Biochemist: The target is a DUF4806 domain-containing protein from the firefly Photinus pyralis, possibly just one domain of it.

Target sequence: MERQLTENPDLKKFMVSYCSSFGGHKVDEVTKIILKKLLSNKLAGNYSWLGAKKKMSFSGLQIAEVILSAVKRNKSLVGATEKDVIDSIKNWLRHAAARYSNQCKKNQNQEIQ

Starting nanobody, numbered sequentially along the chain: QVQLVESGGGLVQAGGSLRLSCAASGRTFGASTMGWFRQAPGKEREIVGAINWYDGETYYADSVRGRVTISRDYAQNTVYLQMNSLKPEDTAVYYCAATPGFNVEGFGDESNIDYWGQGTQVTVSS

Co-folded model of the target and the binder:
Amino acid sequence: MERQLTENPDLKKFMVSYCSSFGGHKVDEVTKIILKKLLSNKLAGNYSWLGAKKKMSFSGLQIAEVILSAVKRNKSLVGATEKDVIDSIKNWLRHAAARYSNQCKKNQNQEIQ
Amino acid sequence: QVQLVESGGGLVQAGGSLRLSCAASGRTFGASTMGWFRQAPGKEREIVGAINWYDGETYYADSVRGRVTISRDYAQNTVYLQMNSLKPEDTAVYYCAATPGFNVEGFGDESNIDYWGQGTQVTVSS
């Protein structure tokens, strides 16, 4: 997805607009809705915000810019700051491996390749 | 707007195979994830599976795992559901669905779906 967002500015603009339309009253709530739309738990487990502990950096991704831009444009979120969004992303990424593990226990087998 | 049109439904005997097609038209960005739901008589609609249009990542529900394959055709903006070893309990209306989101794992929650097709009937006889 990163390459597609980089190579297609119209896709990126569309995704910012789409993600800015979600309802909610709190930055954390809206940010999590967007994250769930954009990343699987399996994929999210490979990232941390700055790439600590041998994980890839999320902060440099086009997806991160989409999320930050979308929350900034969301008129339902009065007083939201970029720091609030980043803190939400950090927390959500930190727990991704646990969410994926729980998902796998529920299903046993995930995909047919 | 994205419009989804299913085809390929029909009557098939148990143990048989069937391929459903879903053609997407309109704004292509609106169908980043596409997939299939089904609704059997008297039951709630349930996910069958999903595919991410860009990277080909797939998800399949446990009830059909090993018996279905979802694939894509870029030239025709079409997603296919290949169903094998069909059983009478696979009898349902099958719906194509799409969302701008990229996450196939979340597709099973109908609140995440932005576009629906009209549905196509699949009937599996004993």

Where does it sit?

Structural biologist: On a largely helical surface that includes the target's L11, F14, M15 and Y18, beside a stretch from K36 to S40. The binder's CDR3 supplies most of the contacts. All structures and effects here are predictions and may not reflect real binding.

Biochemist: The first step is S32I, at a binder CDR1 serine with no steady target contact. Does predicted affinity improve?

Structural biologist: No, it holds steady, so the parent sequence stays. I32 only grazes the target's L11 and M15, probably too lightly to help, while the binder's Y54 loses M1 and its F102 loses L5.

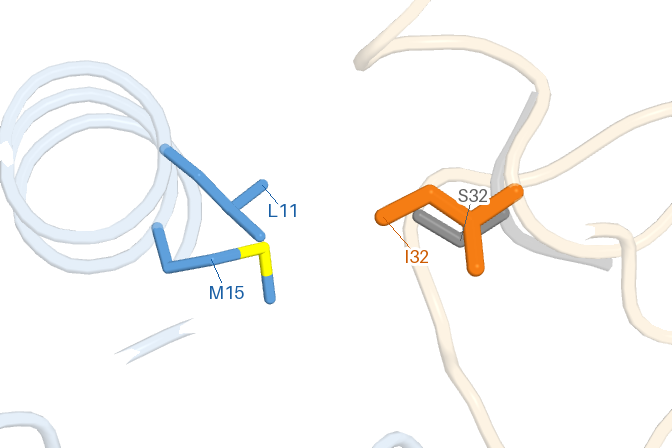
S32I beside the target's L11 and M15, with the old side chain gray, the new one orange and target residues blue. Each close-up shows one of several predicted models, with close polar atoms joined by dashes; the text follows the consensus of the predictions, so the two can differ.

Biochemist: Next is G30L, where the CDR1 glycine brushes the target's F14. Is that a predicted improvement or a regression?

Structural biologist: A regression, and it is dropped. L30 rests against F14, but the binder's F29 loses F14 and its F102 loses L5. Leucine may be displacing contacts more than adding them.

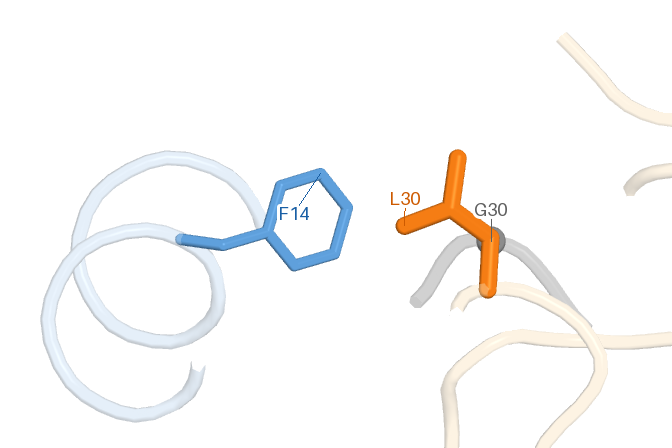
G30L beside the target's F14.

Biochemist: Now Y59W in CDR2, with T99L and G101H in CDR3. Y59 has no steady contact, T99 hydrogen-bonds to the target's Y18, and G101 grazes Y18 and K37. Would you anticipate weaker binding?

Structural biologist: Yes, far weaker, with no reliable pose predicted. Leucine lacks threonine's hydroxyl and histidine may not fit the glycine's space, but the effects can't be separated.

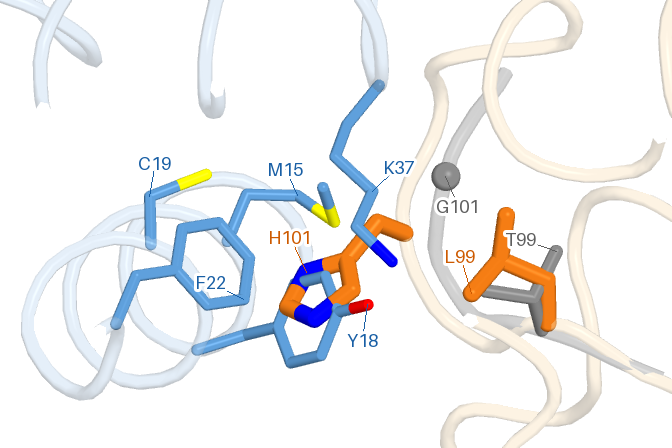
G101H and T99L, laid onto the parent's pose, near the target's M15, Y18, F22 and K37.

Biochemist: Take F29Y, G30I and N112D. F29 lies against the target's D10, L11 and F14, G30 brushes F14, and the backbone of N112, in CDR3, hydrogen-bonds to K37. Does the set help, hurt or do nothing?

Structural biologist: It helps in the prediction and becomes the parent sequence. Y29 keeps D10 and L11, I30 takes over F14, and D112 adds a salt bridge to K37. Covering an aromatic ring with a branched hydrocarbon is plausibly useful, but no single edit can take the credit.

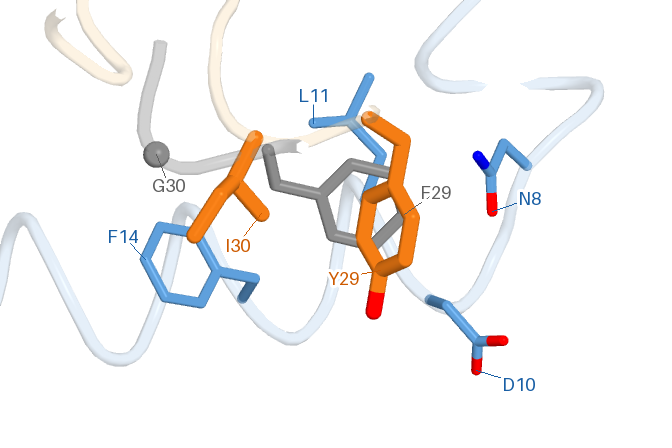
F29Y and G30I near the target's N8, D10, L11 and F14.

Biochemist: Then I30G, P100A and D112N. I30 covers the target's F14, P100 in CDR3 sits against F14 and Y18, and D112 pairs with K37. Does modelled affinity improve?

Structural biologist: No, it drops sharply, and the parent stays. G30 hardly reaches F14 and the salt bridge goes, as does the hydrogen bond from the binder's E105 to Q103. A100 still touches both rings, but may brace the loop less well than proline.

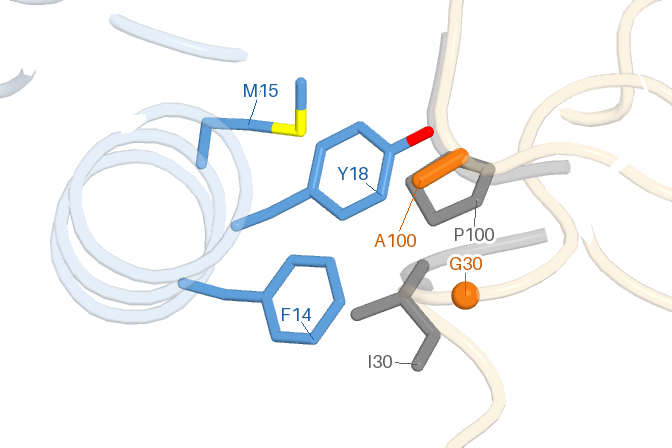
P100A and I30G near the target's F14, M15 and Y18.

Biochemist: Consider Y54F, P100R and N103I. Y54, in CDR2, contacts the target's M1, Q4 and L11, and P100 its F14 and Y18. N103, in CDR3, hydrogen-bonds to the backbone of K36, K37 and L39. Predicted improvement or regression?

Structural biologist: A large regression, without a dependable pose. Isoleucine's side chain cannot make hydrogen bonds, and arginine puts a long, charged group where a compact ring sat. Either could be responsible.

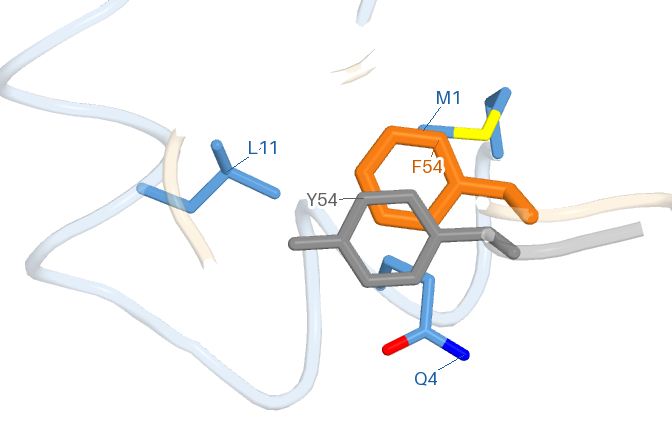
Y54F, laid onto the parent's pose, near the target's M1, Q4 and L11.

Biochemist: Next come Y54P, G106L and G108F. Y54 touches the target's M1, Q4 and L11, while neither CDR3 glycine makes steady contact. Should we expect weaker binding?

Structural biologist: No, better binding is expected, and this becomes the parent sequence. The pose shifts, with P54 keeping only M1, L106 lying against K36 and K37, and F108 meeting Q103 and Q110. The binder's W53 also gains Q4, and its E57 gains S40 and I112. Lysine and glutamine have hydrocarbon stems that nonpolar groups can cover, so the broader interface may explain the joint gain.

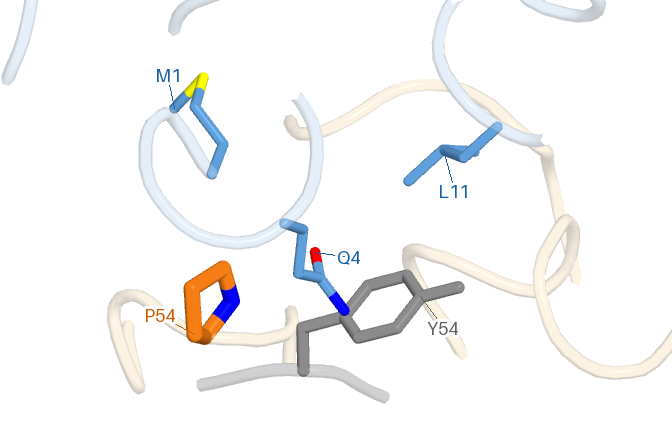
Y54P near the target's M1, Q4 and L11.

Biochemist: How do you rate I30T, Y59S and P100Q? I30 covers the target's F14, and P100 both F14 and Y18. Y59 now lies along N109, Q110 and I112, hydrogen-bonding to the N109 backbone.

Structural biologist: They hurt predicted binding badly and are dropped. T30 keeps F14, but Q100 holds only Y18, and S59 has no steady contact. The binder's D62 also ends up near the like-charged E111. Lost nonpolar packing is a likely contributor.

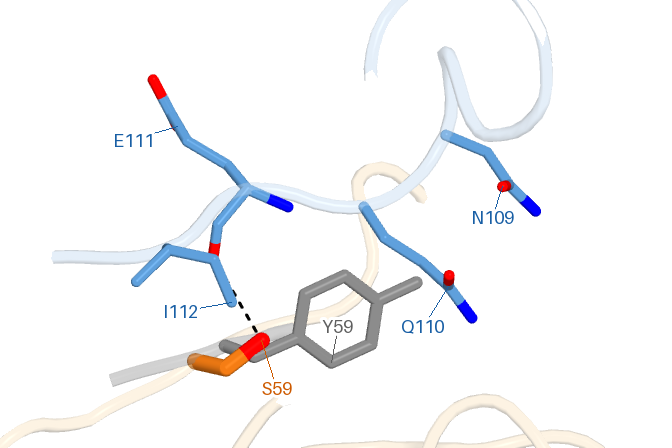
Y59S near the target's N109, Q110, E111 and I112.

Biochemist: Now D112N alone. The binder's aspartate currently forms salt bridges with the target's K36 and K37. Does predicted affinity improve?

Structural biologist: Yes, it improves, and the edit enters the parent sequence. N112 only skims K37, so the contacts don't explain the gain. Exposed salt bridges can be worth little once the cost of shedding water is paid, which may apply here.

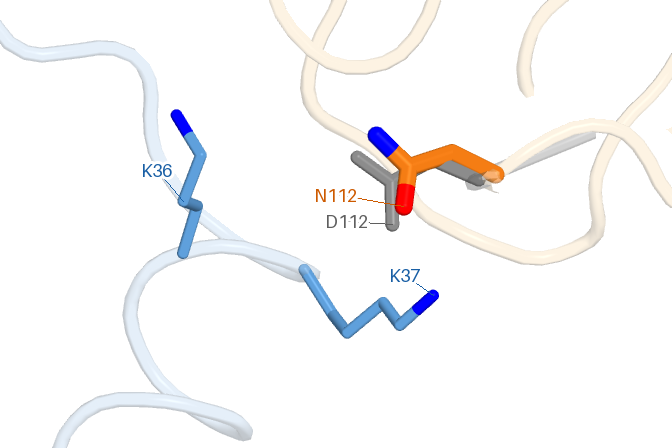
D112N beside the target's K36 and K37.

Biochemist: P100V replaces the proline resting on the target's F14 and Y18. Improvement or regression in the model?

Structural biologist: A large regression, so proline stays. V100 keeps both rings and adds M15, yet the binder's N103 loses hydrogen bonds to the backbone of K37 and S40. That suggests proline holds the loop in a shape its neighbors depend on.

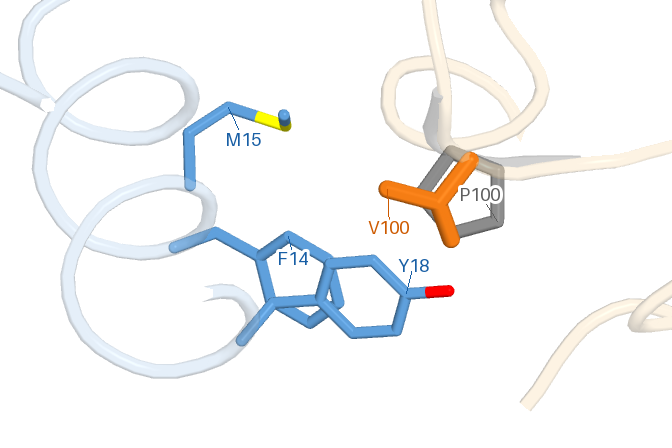
P100V near the target's F14, M15 and Y18.

Biochemist: Take Y29Q, L106R and N112M. Y29 contacts the target's D10 and L11, L106 covers K36 and K37, and N112 skims K37. Would you anticipate weaker binding?

Structural biologist: Yes, much weaker, and the model cannot place the variant with confidence. Arginine would bring positive charge beside two lysines, and glutamine removes an aromatic surface from L11, though neither effect is isolated.

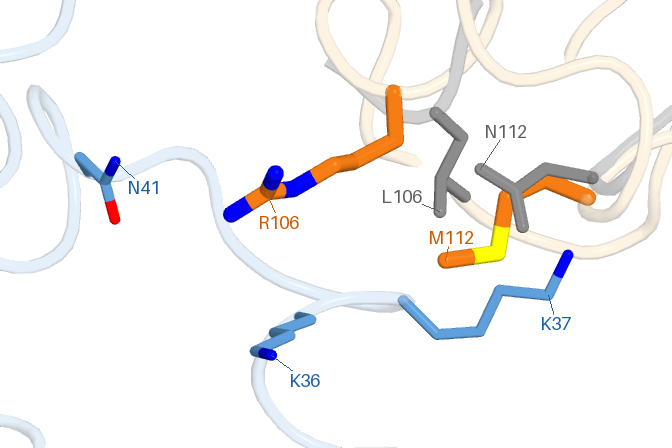
L106R and N112M near the target's K36, K37 and N41.

Biochemist: Rate T58I, Y59Q and F108Y. T58, in CDR2, shares a backbone hydrogen bond with the target's Q113. Y59 touches Q110 and I112, and F108 touches Q103 and Q110.

Structural biologist: They hurt in the prediction, and the parent stays. None of the new residues keeps a steady contact, and the binder's E57 and V104 lose I112 while its D62 loses N109. The target's C-terminal tail seems to slip away, perhaps because these contacts support one another.

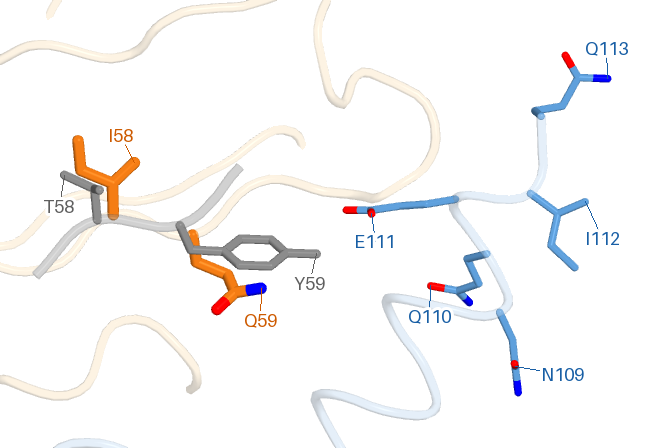
Y59Q and T58I near the target's N109 through Q113.

Biochemist: P100F puts an aromatic ring where proline meets the target's F14 and Y18. Does computed affinity improve?

Structural biologist: No, it falls steeply, and the edit is dropped. F100 reaches F14, M15, Y18 and L38, but the binder's E57 loses its bond to S40, and its Y59 loses Q110 and I112. As with valine, extra local contact appears to come at the cost of fit elsewhere.

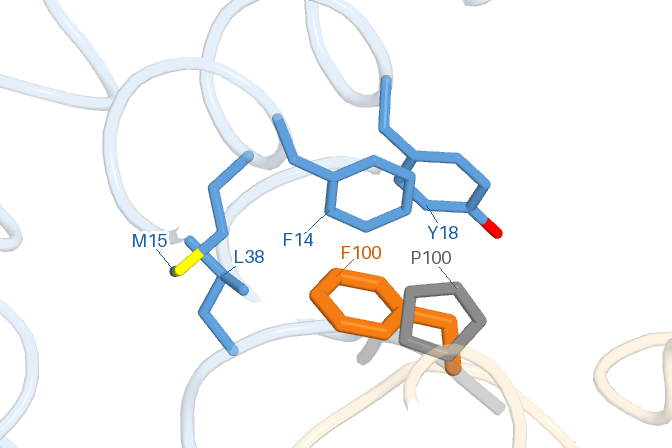
P100F near the target's F14, M15, Y18 and L38.

Biochemist: Next are Y59W, G101L and F102I. Y59 touches the target's Q110 and I112, and G101 grazes Y18 and K37. F102, in CDR3, nestles among M1, L5, L11, M15, L38 and I63, with a backbone hydrogen bond to K37. Predicted improvement or regression?

Structural biologist: A severe regression, with no trustworthy pose. Isoleucine may underfill that hydrophobic pocket, and leucine may crowd the glycine's position.

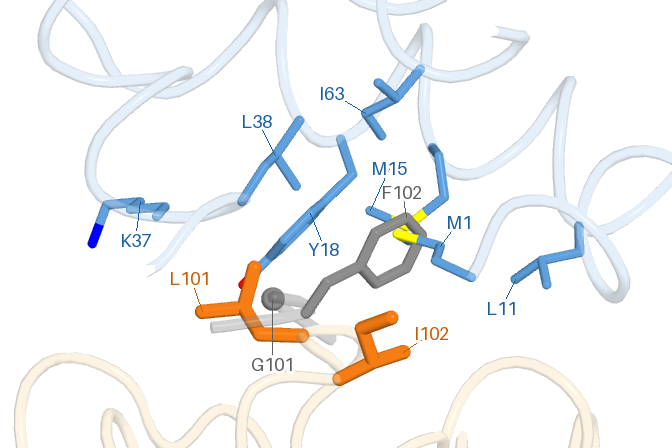
F102I and G101L near the target's L11, M15, Y18, K37, L38 and I63.

Biochemist: Then G101E, N103A and F108I. G101 lies by the target's Y18 and K37, N103 bonds to the backbone of K36, K37, L39 and S40, and F108 meets Q103 and Q110. Is weaker binding expected?

Structural biologist: Yes, far weaker, and the placement is uncertain. Alanine removes the amide that can pair with the target's backbone, and glutamate may lack room even with a lysine nearby.

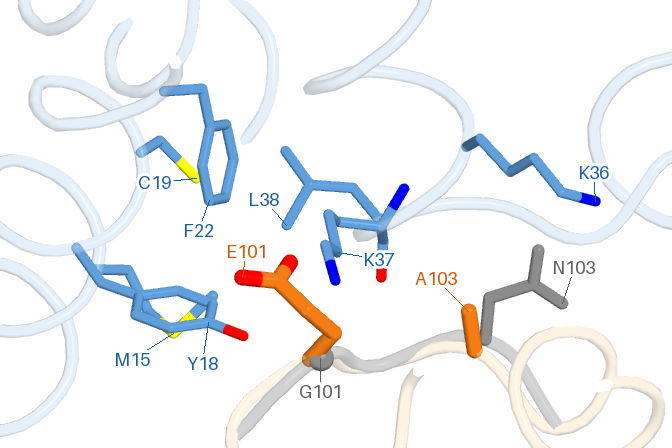
N103A and G101E, laid onto the parent's pose, near the target's Y18, K36, K37 and L38.

Biochemist: Rate G101F, F102D and L106F. G101 grazes the target's Y18 and K37, F102 fills the pocket, and L106 covers K36 and K37.

Structural biologist: They hurt predicted binding heavily, leaving no credible pose. Burying aspartate among nonpolar side chains would be costly, though either new ring could also clash.

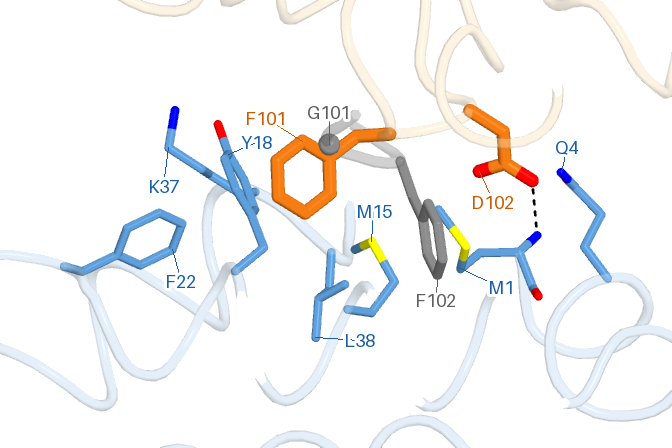
F102D and G101F near the target's M1, M15, Y18, K37 and L38.

Biochemist: Now Y29K, Y59G and F102K. Y29 contacts the target's D10 and L11, Y59 its Q110 and I112, and F102 the pocket. Does predicted affinity improve?

Structural biologist: No, it drops a long way, and no pose is reliable. Three aromatic contacts go at once, and lysine's charge is probably a poor match for the pocket.

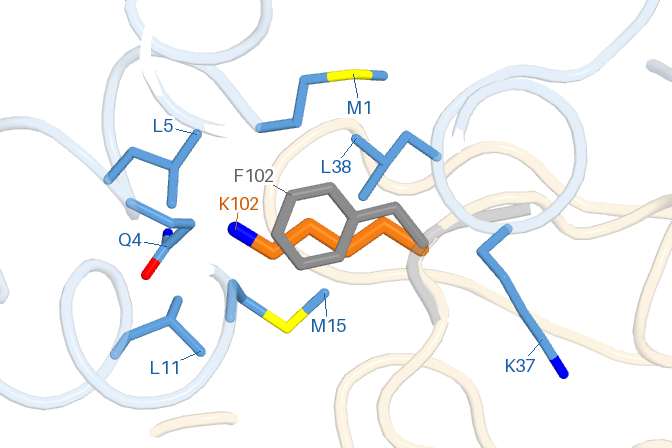
F102K, laid onto the parent's pose, near the target's L5, L11, M15 and L38.

Biochemist: Which design is best overall?

Structural biologist: The parent sequence left by D112N. It carries F29Y, G30I, Y54P, G106L and G108F, with position 112 back to asparagine. It is predicted to bind far better than the start, with a confidently modelled interface.

Final sequence: QVQLVESGGGLVQAGGSLRLSCAASGRTYIASTMGWFRQAPGKEREIVGAINWPDGETYYADSVRGRVTISRDYAQNTVYLQMNSLKPEDTAVYYCAATPGFNVELFFDESNIDYWGQGTQVTVSS

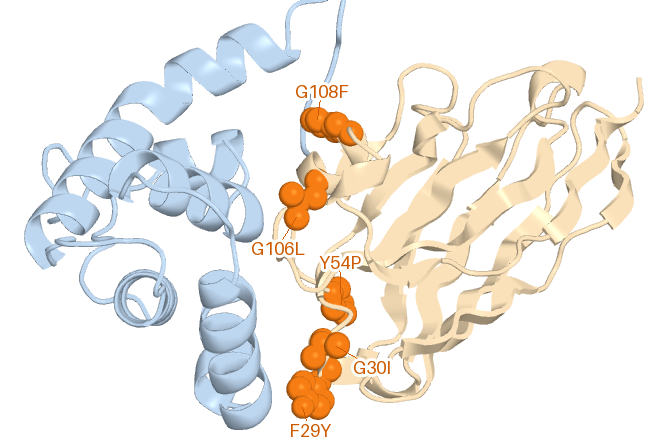
The final complex, with the target pale blue, the binder pale orange and side chains that differ from the start as orange spheres.

Biochemist: What does this target want from a binder?

Structural biologist: The predictions favor a CDR3 core with proline at 100 against the target's F14 and Y18, glycine at 101, an aromatic ring at 102 in the hydrophobic pocket, and an amide at 103 bonding to the backbone from K36 to S40. The evidence is cleanest for proline, since the other three only change alongside further edits.

Around that core, they favor the binder's Y29 and I30 over the target's L11 and F14, leucine at 106 along the lysines, and aromatics at 59 and 108 against the tail, with P54 accepted in that combination. At binder position 112, neutral asparagine is preferred to aspartate in the final pose. They argue against replacing P100, adding a side chain at 101, putting charge in the pocket, or stripping the rings that hold the tail.